# Editing a nanobody against a primase helical domain

The target is a primase alpha helix C-terminal domain protein, possibly just one domain of it. The site is a mostly helical surface with nearby loops, mixing lysines with hydrophobic side chains. The binder is a nanobody.

Target sequence: MTMKFLDYLLHGLGEEGGRNVSLTKFVGLLLNKWVDCDIETAYELSQIANNVTPTPLPLEEFDKTFYSIVKAENRKRGIQNG

Starting nanobody: QVQLQESGGGLVQAGGSLRLSCAVSGIDASDDDMYWYRQAPGKQRELVAIIMDDHFKRYADSAKGRFTISRDNTKNTVYLQMDNLKPEDTAVYYCNAFTDQYDYWGQGTQVTVSS

The two are predicted to dock like this:
Amino acid sequence: MTMKFLDYLLHGLGEEGGRNVSLTKFVGLLLNKWVDCDIETAYELSQIANNVTPTPLPLEEFDKTFYSIVKAENRKRGIQNG
Amino acid sequence: QVQLQESGGGLVQAGGSLRLSCAVSGIDASDDDMYWYRQAPGKQRELVAIIMDDHFKRYADSAKGRFTISRDNTKNTVYLQMDNLKPEDTAVYYCNAFTDQYDYWGQGTQVTVSS
């Protein structure tokens, strides 16, 4: 898949039933040790992907999901939340 | 060389259970997120489950409450426990290790759920 991040930014998170798991994958890819995107940028990119989704995740669900992934990635890498 | 090998598929009656396994070699499955996808005939491949660590798992709505992703780091193996199977779960199931550095897929294992 040559357009990993671009696919999300252009086409969004997909249809209902899969949006949360798609967001989880996108944010995980941004925050993993290979990309290590800063959290503010990751949030903005993730919101772009959500906003182009035909039926975007509601903001409350989006935020809950986004920050749960931040916590999981920090725990996995042992990084302190500073 | 990286290999992902799925097993555990088969024919099962509706309401039954299957446990899929994905044996991983060439990479450490605990280092990165691991995924299960499925593809039914004539449909696009869809993401079913993610495991980021033992305490962080996410599922598509169609799988919630029935499927459980897990891994055994001592065997470098990822599992998908599928309970209360329905005919609409019939698909080829794929294990995936995916980052911006690599995109590895298994060959898939067929799951067929009869009514």

All structures and outcomes here are computed, so statements about binding are predictions, not measurements. Numbering is sequential along each chain, not by an antibody scheme. Edits are always in the binder, and each trial is compared with the incumbent, the best design so far.

## Trial 1: D32Q

Q: What does removing a charge from CDR1 do?

A: D32Q is predicted to impair binding. Asp32 only grazes the target's Trp34 and Lys76, and the variant cannot be placed confidently. Such light contacts do not explain the loss.

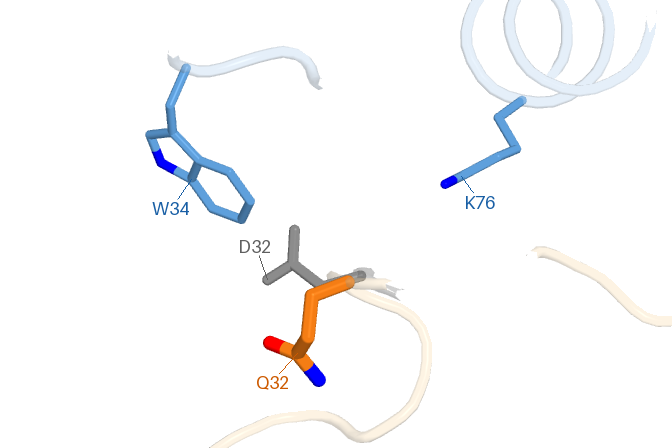
D32Q near target Trp34 and Lys76, with the old side chain gray, the new one orange and target residues blue. Throughout, dashed lines are the polar contacts of just the one model drawn; the discussion ignores those that don't recur across predictions.

## Trial 2: M52V/Q101P

Q: How do a shorter CDR2 side chain and a CDR3 proline fare?

A: With M52V/Q101P, predicted affinity rises sharply. Met52 lay against the target's Ile69; Val52 instead meets Ala72, Glu73 and Lys76, with a backbone hydrogen bond to Lys76. Pro101 gives up Gln101's contact with target Trp34 and brushes Met1. Better CDR2 seating or a stiffer CDR3 could be responsible. Both edits carry forward.

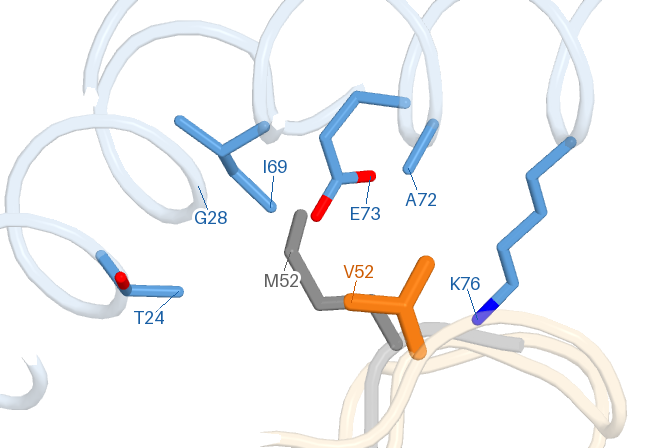
M52V among target Ile69, Ala72, Glu73 and Lys76.

## Trial 3: S30K/Y59R/P101L

Q: What follows from two added positive charges and a CDR3 leucine?

A: S30K/Y59R/P101L is expected to hurt badly. Lys30 loses serine's faint touch on target Lys76, Arg59 skims Val21 as tyrosine did, and Leu101 packs against Met1 and Trp34. Positive charge may suit this lysine-bearing surface poorly, but no edit is isolated.

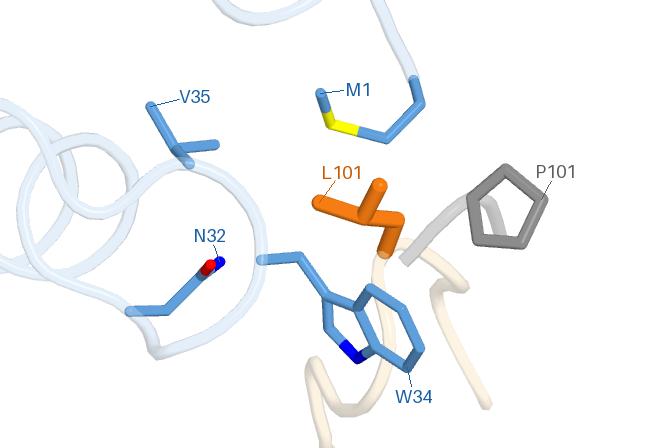
P101L beside target Met1 and Trp34.

## Trial 4: V52L

Q: What if this CDR2 side chain grows by one carbon?

A: V52L is predicted to be very harmful. Leu52 keeps the backbone bond to target Lys76, but trades packing on Ala72, Glu73 and Lys76 for Thr24 and Ile69. The binder's Phe56 also leaves Thr24, suggesting a less favorable loop fit in this background.

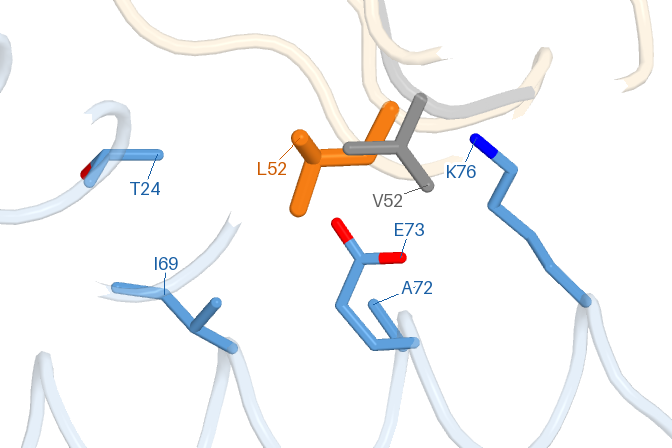
V52L with target Thr24, Ile69, Ala72, Glu73 and Lys76.

## Trial 5: V52L/F98D/D100G

Q: How does that leucine fare alongside two CDR3 edits?

A: V52L/F98D/D100G is predicted to improve binding. Phe98 rested on the target's Leu29 and Asn32; Asp98 keeps Leu29 and forms salt bridges with Lys4 and Lys25. Gly100 exchanges aspartate's Trp34 contact for a backbone hydrogen bond to Lys4. Leu52 retains only its backbone bond to Lys76. Since leucine alone fared badly, the CDR3 pair probably supplies the gain. All three edits enter the incumbent.

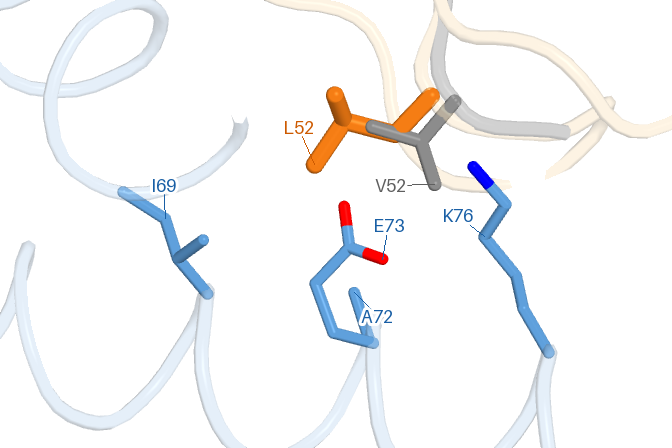
V52L near target Ile69, Ala72, Glu73 and Lys76.

## Trial 6: D33N/H55G/P101F

Q: What comes of changing one residue in each CDR?

A: D33N/H55G/P101F is predicted to be harmless, with no gain either. Asn33 hydrogen-bonds to the backbone of target Gly28, shedding both a salt bridge with Lys76 and an unfavorable approach to Glu73; these effects may cancel. Position 55 has no steady contact either way, and Phe101 rests on Trp34, as Pro101 does in this incumbent. Nothing is adopted.

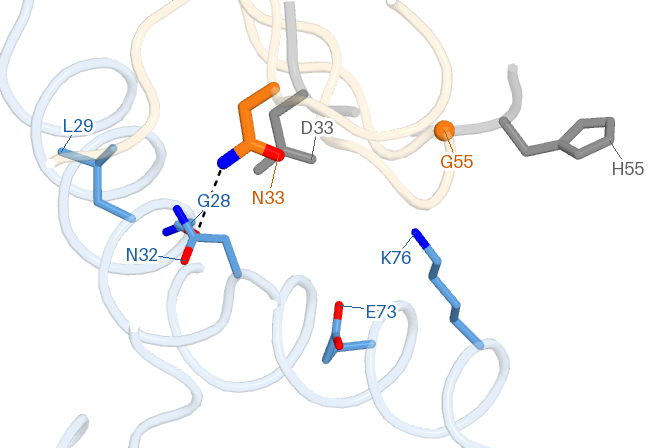
D33N and H55G with target Gly28, Glu73 and Lys76.

## Trial 7: D31R/I50T/F56G

Q: What about a CDR1 charge reversal with two smaller CDR2 residues?

A: Predicted affinity falls steeply with D31R/I50T/F56G, and no reliable pose emerges. Asp31 had a backbone bond to target Lys76, Ile50 covered Val21, Thr24 and Lys25, and Phe56 covered Ser68, Ile69 and Ala72. Lost hydrophobic packing is a plausible cause, though the arginine may contribute.

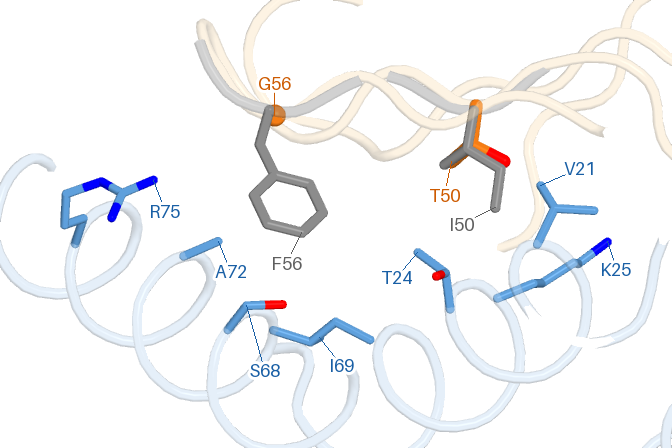
F56G and I50T laid onto the earlier design's pose, near target Val21, Thr24, Lys25, Ile69 and Ala72.

## Trial 8: D53N/Y59W/D98N

Q: What happens when two aspartates become amides and a tyrosine becomes tryptophan?

A: D53N/Y59W/D98N is predicted to impair binding severely. Asn53 loses aspartate's salt bridge with target Arg75, and Asn98 loses those with Lys4 and Lys25. The binder's Asp103 also parts from Lys4. Trp59, like tyrosine, scarcely reaches Val21, so lost charge pairing is the likelier explanation.

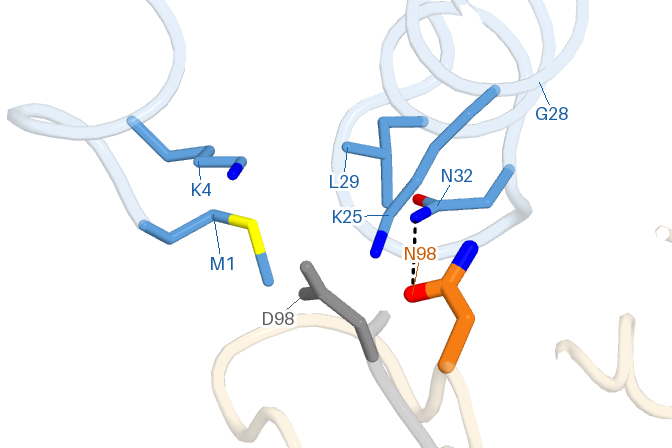
D98N with target Lys4, Lys25 and Leu29.

## Trial 9: T99D

Q: What does another CDR3 aspartate do?

A: T99D is expected to hurt considerably. Like threonine, Asp99 packs on target Trp34 and makes a backbone bond to Asn32, so its own contacts offer no explanation. The cost may lie elsewhere: the binder's Asp103 loses its Lys4 salt bridge, Asp32 leaves Trp34, and Asp53 stops packing on Lys76.

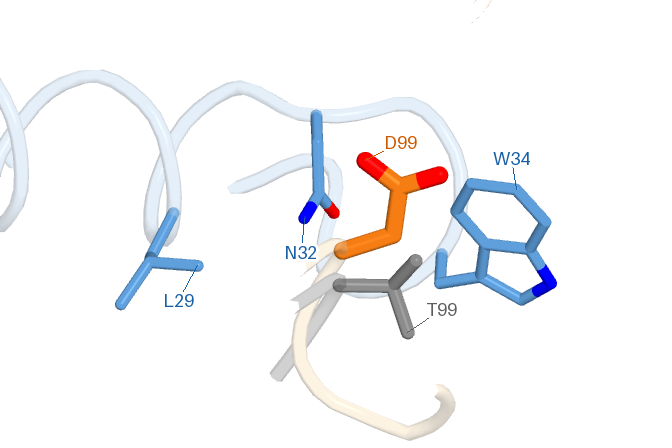
T99D beside target Asn32 and Trp34.

## Trial 10: Y59N/D103G

Q: How does the design respond to smaller residues at 59 and 103?

A: Y59N/D103G is predicted to be strongly harmful. Position 59 still just brushes target Val21, while Gly103 cannot make aspartate's salt bridge with Lys4. That bridge may matter, but every trial replacing Tyr59 fares badly, so a structural role for the tyrosine is also possible.

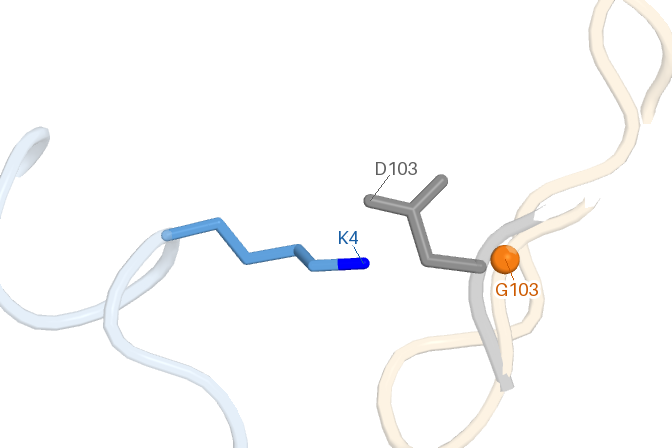
D103G near target Lys4.

## Trial 11: D98N

Q: What does this aspartate-to-amide edit do by itself?

A: D98N lowers predicted affinity greatly. Asn98 keeps the contact with target Leu29 but loses Lys4 and Lys25, and the backbone bonds from the binder's Thr99 and Gly100 disappear. Because asparagine is nearly the same size, this points to the negative charge as an anchor for CDR3.

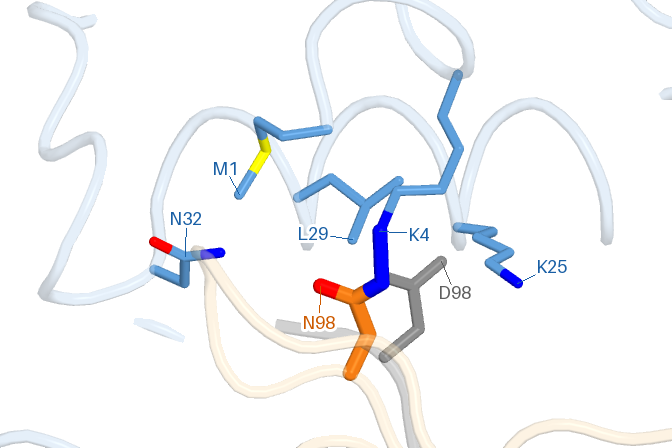
D98N among target Lys4, Lys25, Leu29 and Asn32.

## Trial 12: Y35R/R58L/G100R

Q: What results from introducing two arginines and removing another?

A: Y35R/R58L/G100R is expected to hurt heavily, and the model finds no dependable pose. Tyr35 had packed on target Lys25, Arg58 on Thr24, and Gly100 had bonded through its backbone to Lys4. Both new arginines replace lysine partners, so repulsion is a reasonable guess.

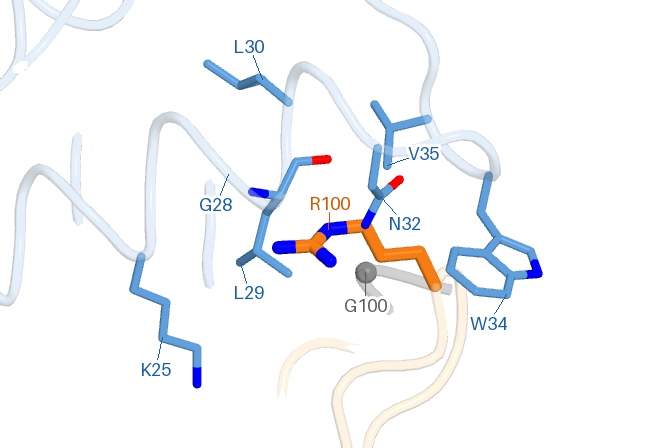
G100R laid onto the earlier design's pose, near target Lys25, Leu29 and Trp34.

## Trial 13: D33N/L52P/D53G

Q: How do proline and glycine in CDR2 combine with a CDR1 amide?

A: D33N/L52P/D53G is predicted to be highly harmful, leaving the pose uncertain. Asp33 and Leu52 had engaged target Lys76, and Asp53 had paired with Arg75. D33N was tolerated in trial 6, so suspicion falls on the CDR2 pair, which may distort the loop as well as remove a charge.

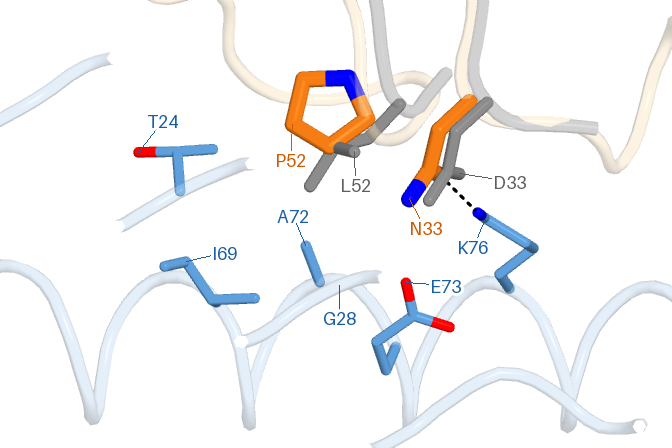
L52P and D33N near target Glu73 and Lys76.

## Trial 14: R58N

Q: What does a short amide do in place of this CDR2 arginine?

A: R58N is predicted to be helpful. Arg58 merely rested on target Thr24; Asn58 hydrogen-bonds to Asn20 and Thr24 and packs against Val21 and Thr24. A compact polar group seems to match these neighbors better. The edit is kept.

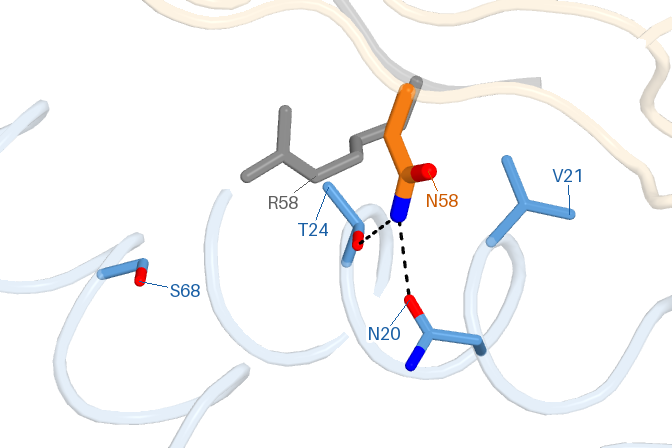
R58N with target Asn20, Val21 and Thr24.

## Trial 15: D54S/H55G/T99D

Q: How does T99D behave with two smaller CDR2 residues?

A: D54S/H55G/T99D is expected to help. Ser54 reaches target Ala72 and Lys76, where Asp54 had no steady contact, while Gly55 gives up histidine's newly gained contact with Arg75. Asp99 replaces threonine's Asn32 bond and Trp34 packing with hydrogen bonds to Trp34. The binder's Asp53 takes over the Lys76 salt bridge from Asp33. T99D alone fared badly in an earlier background, so context evidently matters. All three edits carry forward.

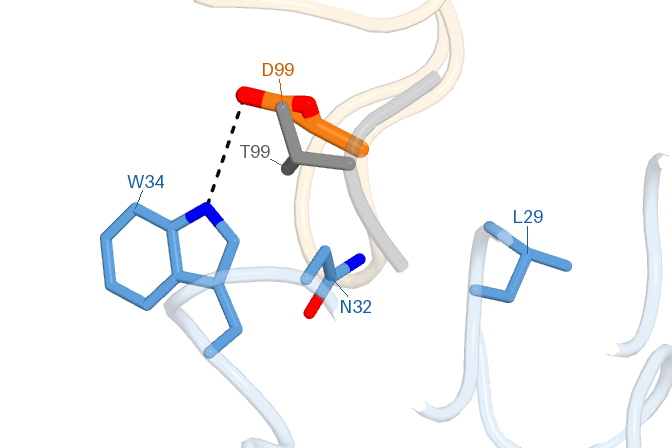
T99D with target Leu29, Asn32 and Trp34.

## Trial 16: D99M/P101M/Y102L

Q: What do three aliphatic residues do in CDR3?

A: D99M/P101M/Y102L leaves predicted affinity about the same. Met99 swaps hydrogen bonds to target Trp34 for packing, Met101 contacts Met1 where proline contacted Trp34, and position 102 still has no steady partner. The incumbent stays.

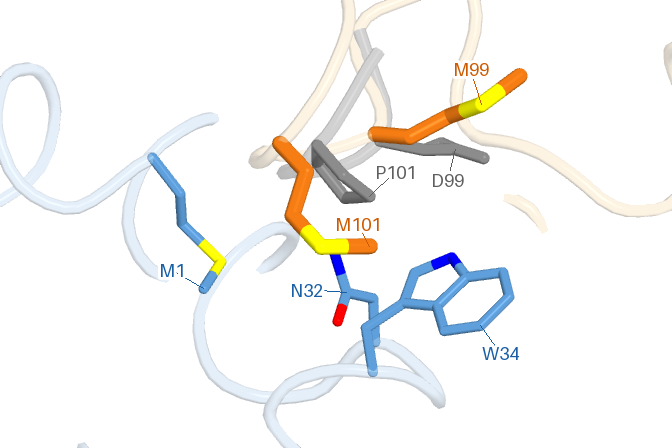
D99M and P101M beside target Met1 and Trp34.

## The resulting design

The best design comes from trial 15 and carries M52L/D54S/H55G/R58N/F98D/T99D/D100G/Q101P. Its interface is modeled confidently, and its predicted binding is far better than the starting nanobody's.

Final sequence: QVQLQESGGGLVQAGGSLRLSCAVSGIDASDDDMYWYRQAPGKQRELVAIILDSGFKNYADSAKGRFTISRDNTKNTVYLQMDNLKPEDTAVYYCNADDGPYDYWGQGTQVTVSS

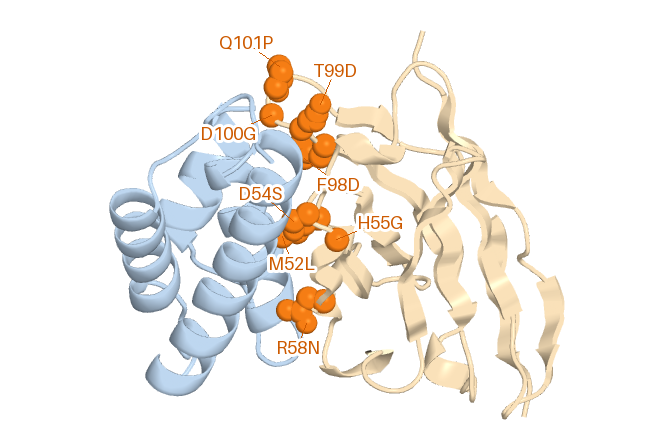
The final complex, with the target pale blue, the binder pale orange and changed side chains as orange spheres.

## What this target wants

Single edits give the clearest lessons. The predictions favor a negative charge at binder position 98, facing target Lys4, and a short polar amide at 58, bonding to Asn20 and Thr24.

They also favor keeping the binder's hydrophobic Ile50 and Phe56 over the target's helices, Tyr35 against Lys25, Asp53 near Arg75 and Lys76, and glycine at 100, though these were only changed in combination. Binder Tyr37, Leu47 and Asp61 add framework contacts but were never varied. Valine or leucine can serve at 52 depending on context, and 99 and 101, near target Trp34, accept several chemistries in suitable combinations.

The predictions argue against neutralizing the binder's Asp98 or replacing its Asp32 with glutamine. More tentatively, they discourage adding positive charge near the target's lysines, stripping hydrophobic bulk from CDR2, or disturbing binder Tyr59 and Asp103.